Recognition of an aromatic loop in a DUF2442 protein

A phenylalanine, flanked by an isoleucine and another phenylalanine, stood out on a loop of the target, a DUF2442 domain-containing protein from Succinivibrio sp. A 92-residue helical minibinder was modelled against this loop and a neighbouring strand. All structures and binding effects described here were computed, not measured.

Target sequence: MLNFHIIKATYLSDYSVRFLFADKTLKDFDFRPYLNLIFFKELKEINLFKNFNLKNNTITWCNGEIDFAPDTIYEQGVIVK

Starting binder: SLHINLSGDPEETARKLADAVKEKHGDIPQEELEKAALLVLLYLLADPSRREEFEKIVEPTEKIVRSPRMKKKVVLYYDIWKVIMEAEEEQQ

Modelled complex:
């Protein structure tokens, strides 16, 4: 099982978030490509998007009703260092 | 084959779509099945290009969500989409 644990998530701007992974990798990820999907359309409301939490080692919204795979963030995110 | 009229009243159509997926998704309350069916139906009716886009999006989306509840929702929406596509093909 791949273990891409997100230990910290920091809102940057627009729909971008900076993620610190357990292996100390730092990635910036832009969620805009996913916001037109029927499953993520609610996150277009910026205040809802910004109100995320970490649960089960990944980013979640709406008290865990919406989540996103940390593998995708790790693999496709932009390295910060 | 299912007798579903896609040009009829959306809420009545959604009930028939919910009935069509009930055997596989019977652990989901009927009201929730009907709500999901209506959402998918209206989503596809609003933009013809969403039919092809929906197929391309749903399968990858299942891989990018983690919770069992969210994964189950993705599968449900995909099954409803399939019933709608079959009904459209029968009408051509």
């Amino acid at each position: 099982m791949l273990n891409f644990h997100i230990i910290k998530a920091t809102y940057l701007s627009d729909y971008s978030v900076r993620f610190l992974f357990a292996d100390k990798t730092l990635k910036d990820f832009d969620f805009r490509p996913y916001l037109n999907l029927i499953f993520f359309k609610e996150l277009k409301e910026i205040n809802l998007f910004k109100n995320f939490n970490l649960k089960n080692n990944t980013i979640t919204w709406c008290n865990g009703e919406i989540d996103f795979a940390p593998d995708t963030i790790y693999e496709q995110g932009v390295i910060v260092k | 084959s299912l007798h579903i009229n896609l040009s009829g009243d959306p809420e009545e159509t959604a009930r028939k779509l919910a009935d069509a997926v009930k055997e596989k998704h019977g652990d989901i309350p009927q009201e929730e099945l009907e709500k999901a069916a209506l959402l998918v139906l209206l989503y596809l009716l609003a933009d013809p290009s969403r039919r092809e886009e929906f197929e391309k999006i749903v399968e990858p989306t299942e891989k990018i969500v983690r919770s069992p509840r969210m994964k189950k929702k993705v599968v449900l929406y995909y099954d409803i989409w399939k019933v709608i596509m079959e009904a459209e093909e029968e009408q051509q």

That phenylalanine, target F39, lay against binder V58, T61, K73, V74 and Y77, while target I38 met binder L39, Y43, F54 and Y77. The binder's loop between helices 3 and 4 ran along target D67 to P70. All mutations were in the binder, and each mutant was compared with the baseline, the best design up to that point.

Y43L with S67D was predicted to weaken binding. Y43, in helix 2, had packed on target I38, and S67, in the loop, had hydrogen-bonded through its backbone to target D67. The mutant could not be placed reliably. Repulsion between aspartates or loss of the ring might have been responsible.

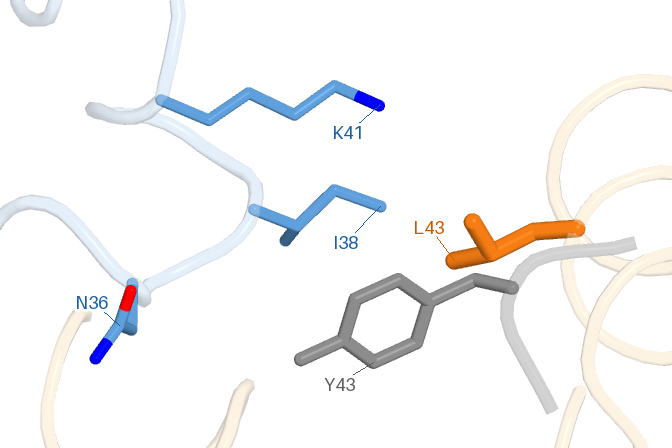
Y43L near target N36, I38 and K41, with the old side chain gray, the new one orange and target residues blue. Dashes in these pictures mark polar contacts in a single prediction; the text goes by what most predictions agree on, which may be fewer bonds.

R66L with S67R also left the binder less likely to bind, by the model. Loop residue R66 had packed on target A69 and P70, formed a salt bridge with D71 and, like S67, made a backbone hydrogen bond to D67. With no dependable pose, neither mutation could be singled out.

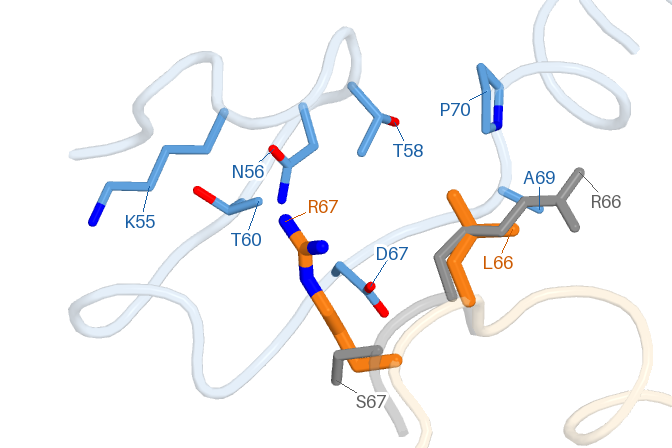
R66L and S67R near target T58, D67, A69 and P70.

L39A with V74F left predicted binding about the same, and was not kept. L39, in helix 2, had touched target I38, and V74, in helix 4, target F39. The mutant's pose was uncertain, so this was weak evidence that either change was tolerated.

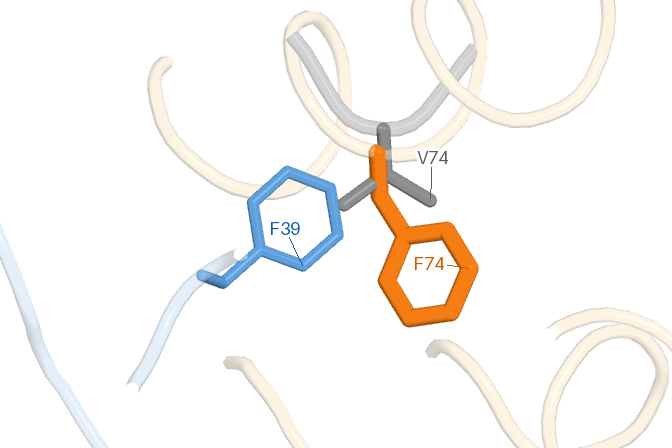
V74F beside target F39.

M70E was predicted to weaken binding. This helix 4 methionine had packed on target E65. No trustworthy pose emerged, but a carboxylate so near that glutamate would plausibly have been repelled.

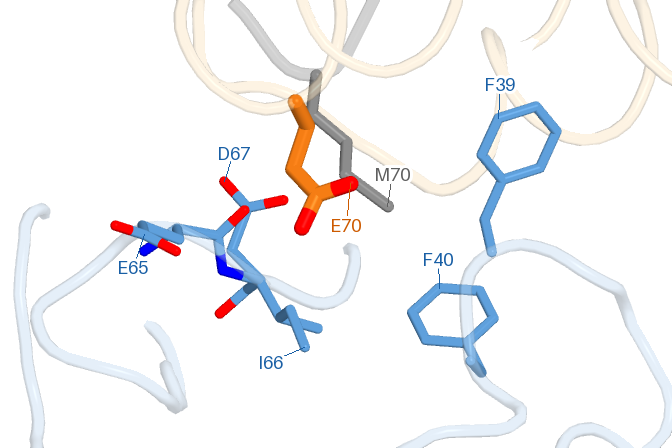
M70E near target F39, E65, I66 and D67.

R66Q was predicted to strengthen binding and became the baseline. Glutamine kept the backbone bond to target D67 and the packing on P70, gave up A69 and the D71 salt bridge, and gained T58. Binder V58 lost touch with target F39. The salt bridge was evidently dispensable, and a shorter, neutral side chain may have fitted better.

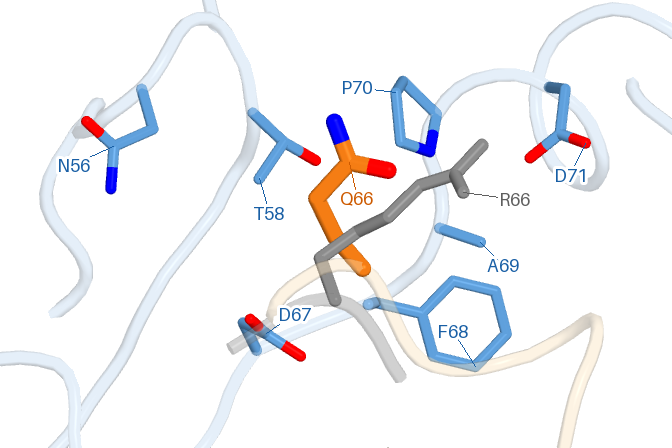
R66Q near target T58, D67, P70 and D71.

With V65K, the binder was far less likely to bind, by the model. This loop valine had rested on target F40, and the mutant had no reliable pose. A long, charged side chain probably sat poorly by that nonpolar ring.

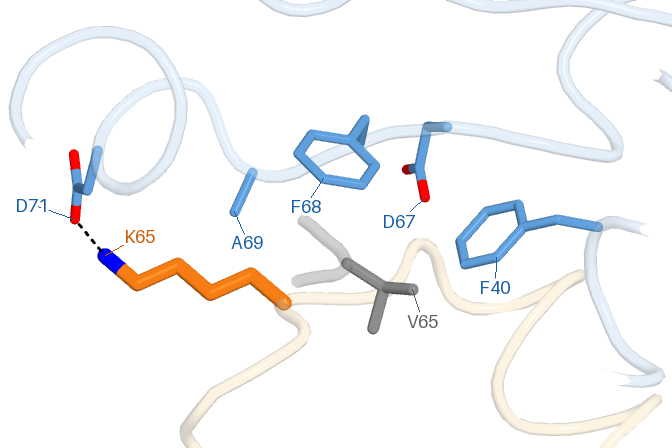
V65K near target F40, D67 and A69.

Y43Q was predicted to weaken binding. In this baseline, tyrosine packed on target I38 and hydrogen-bonded to the backbone of N36. Glutamine still touched I38 and both packed on and hydrogen-bonded to K41, while binder R50 took up a bond to the N36 backbone. These gains apparently could not make up for a flat ring against I38.

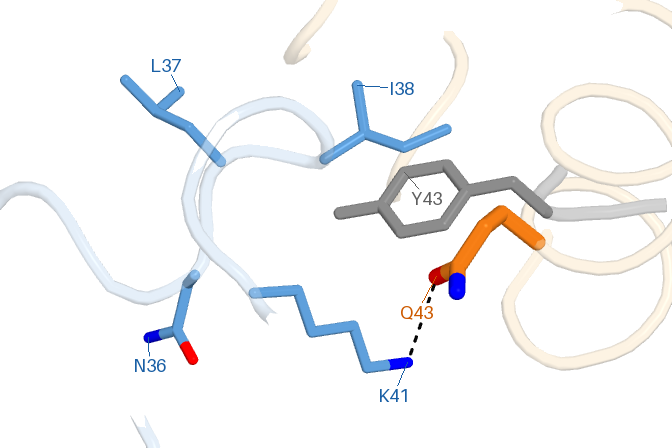
Y43Q near target N36, I38 and K41.

P60M with Q66F made binding more likely, by the model, and both were carried forward. In helix 3, proline had made no lasting contact, whereas methionine reached target L37. Phenylalanine kept the glutamine's contacts and added target A69. Either gain in nonpolar packing could have helped, as could removing a proline from a helix.

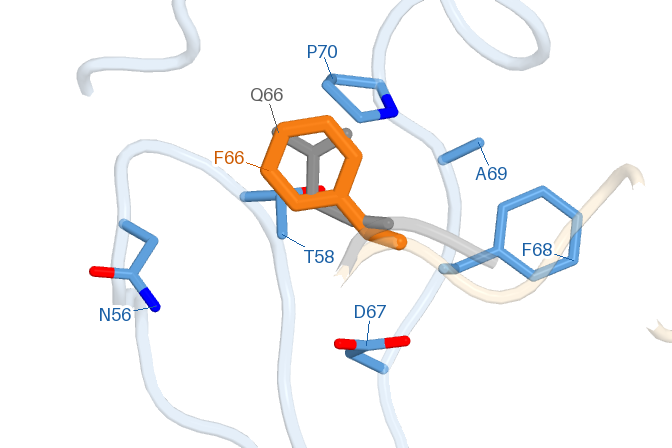
Q66F near target T58, D67, A69 and P70.

I64G made little difference to predicted binding, and the baseline stood. At the end of helix 3, isoleucine had packed on target Y34, F40 and F68. Glycine lost all this but kept the backbone-to-backbone hydrogen bond with A69. Binder M60, K63 and F66 gained contacts with target P33, T72 and D67, respectively, while binder L39 and M70 lost target I38 and I66. The backbone bond and these shifts may have cushioned the loss.

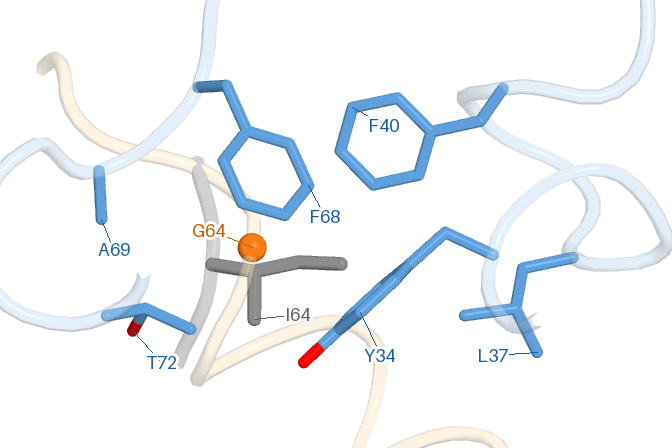
I64G near target Y34, F40, F68 and A69.

A large weakening of binding was predicted for R50Q with M70K. R50, in helix 3, had only grazed target N36, and glutamine made no steady contact. At position 70, lysine still met target F39 but exchanged I66 for E65, and binder F66 gained target D67. Together with M70E, this suggested that charge of either sign suited position 70 poorly, although R50Q could have contributed.

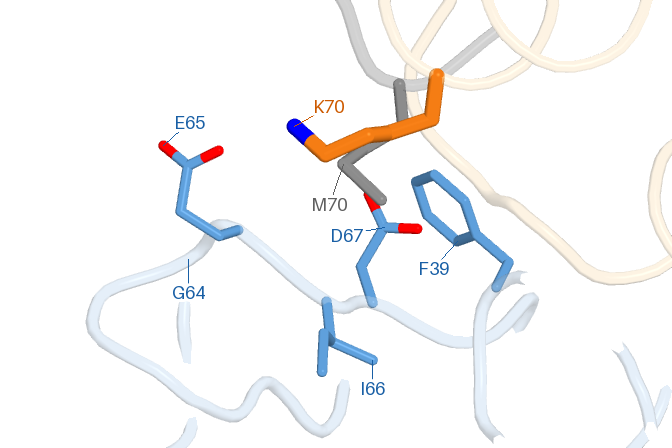
M70K near target F39, E65 and I66.

L39D was predicted to strengthen binding and joined the baseline. Aspartate preserved the packing on target I38 and added a salt bridge to K41, while binder I57 gained contact with target F39. Pairing with a lysine at the edge of the nonpolar patch was the likely benefit.

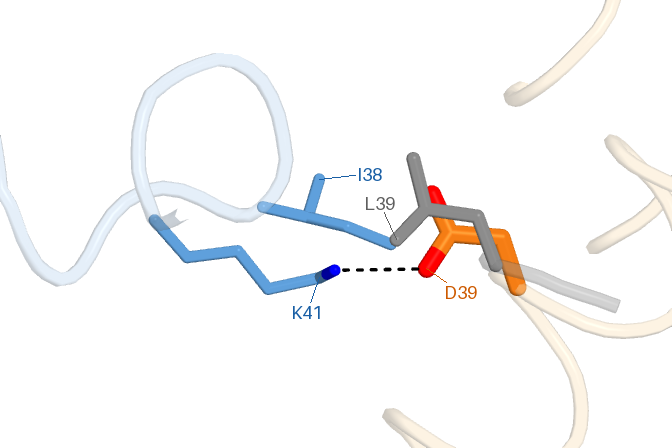
L39D beside target I38 and K41.

V74M was predicted to weaken binding greatly. Methionine packed on target F39, as valine had, but its surroundings shifted. Binder V58, T61 and R69 gained target F39, F40 and E65, respectively, while binder D39, I57 and M70 lost target I38, F39 and D67. The longer side chain may have disturbed the seating of the target's loop.

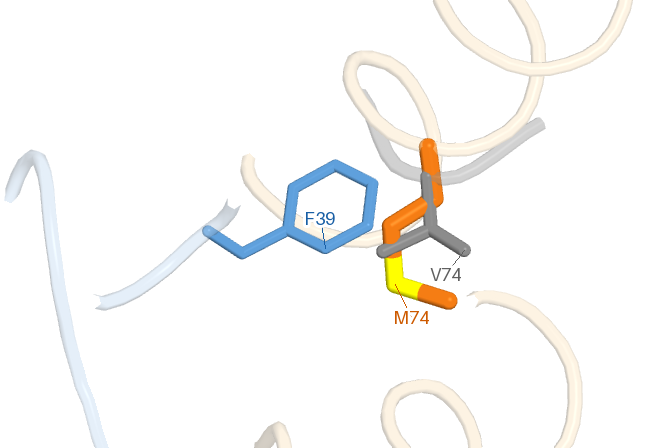
V74M beside target F39.

After F66H, the binder was more likely to bind, by the model, and histidine was retained. It lost the packing on target A69, kept T58, P70 and the backbone bond to D67, and added a hydrogen bond to the backbone of N56. A polar ring seemed well suited here, able both to pack and to hydrogen-bond.

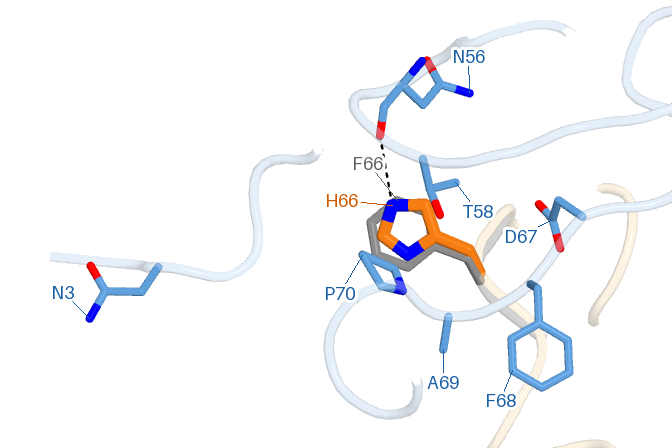
F66H near target N56, T58, D67 and P70.

V65K, tried on this newer baseline, was again predicted to weaken binding sharply. Valine only brushed target F40, D67 and A69, and lysine just the latter two. Binder Y43 gained a hydrogen bond to the target's N36 backbone, and binder M70 reached target F40. These modest changes did not explain so large a penalty; valine may have helped shape the binder's loop.

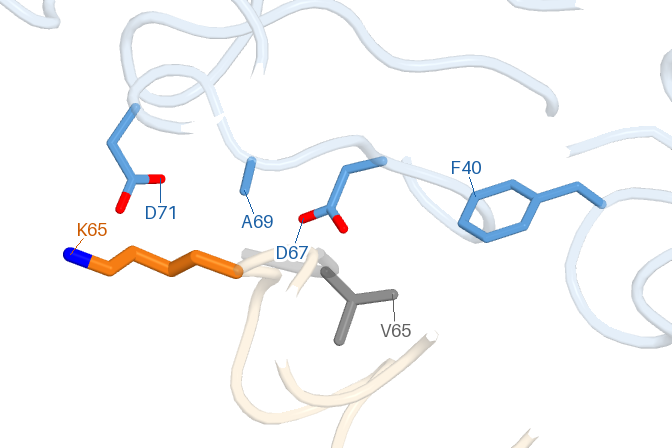
V65K near target F40, D67 and A69.

Stronger binding was predicted for D9N with Y43H, and both entered the baseline. Loop position 9 had no steady target contact before or after, and histidine packed on target I38 as tyrosine had. Unlike leucine and glutamine, it preserved a ring there, but the contacts neither explained the gain nor showed which mutation produced it.

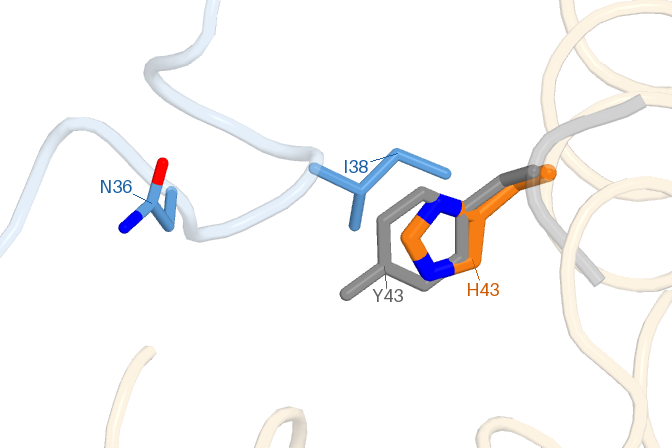
Y43H near target N36 and I38.

Retesting V74M gave a mutant far less likely to bind, by the model. Methionine again touched target F39. Binder V58 and M70 gained contact with that ring and T61 with target F40, while binder I57 lost F39, as before. The repeated shift supported the inference that methionine unsettled this packing.

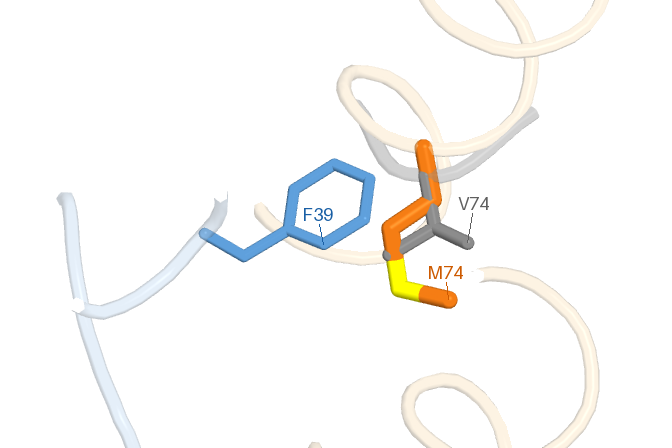
V74M against target F39.

The best design carried D9N, L39D, Y43H, P60M and R66H. It was predicted to bind much more strongly than the start, with a confidently modelled interface.

Final binder: SLHINLSGNPEETARKLADAVKEKHGDIPQEELEKAALDVLLHLLADPSRREEFEKIVEMTEKIVHSPRMKKKVVLYYDIWKVIMEAEEEQQ

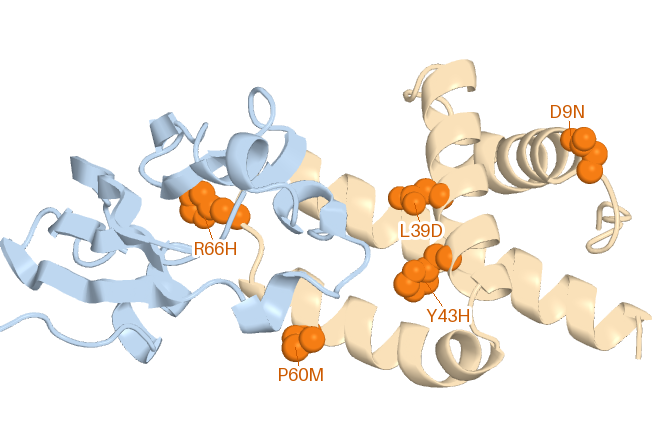
The whole final complex, with the target pale blue, the binder pale orange and side chains that differ from the start shown as orange spheres.

The predictions favored a largely nonpolar cradle for target L37, I38 and F39, built from binder F54, I57, M60, T61, V74 and Y77, with a ring at binder position 43 against I38. At position 74 they favored compact valine over methionine, leaving phenylalanine unresolved. Binder I64 covered target Y34, F40 and F68, though its side chain appeared dispensable while the backbone bond to A69 remained.

Around that core, the model favored an acid at binder position 39 for target K41, and histidine at 66 for target T58, P70 and the N56 backbone. Binder S67, hydrogen-bonded to target D67, and binder R69, paired with target E65, completed the polar rim, although neither was tested alone. The changes to avoid, by these predictions, were lysine in place of V65, glutamine at 43, methionine at 74, and glutamate or probably lysine in place of M70.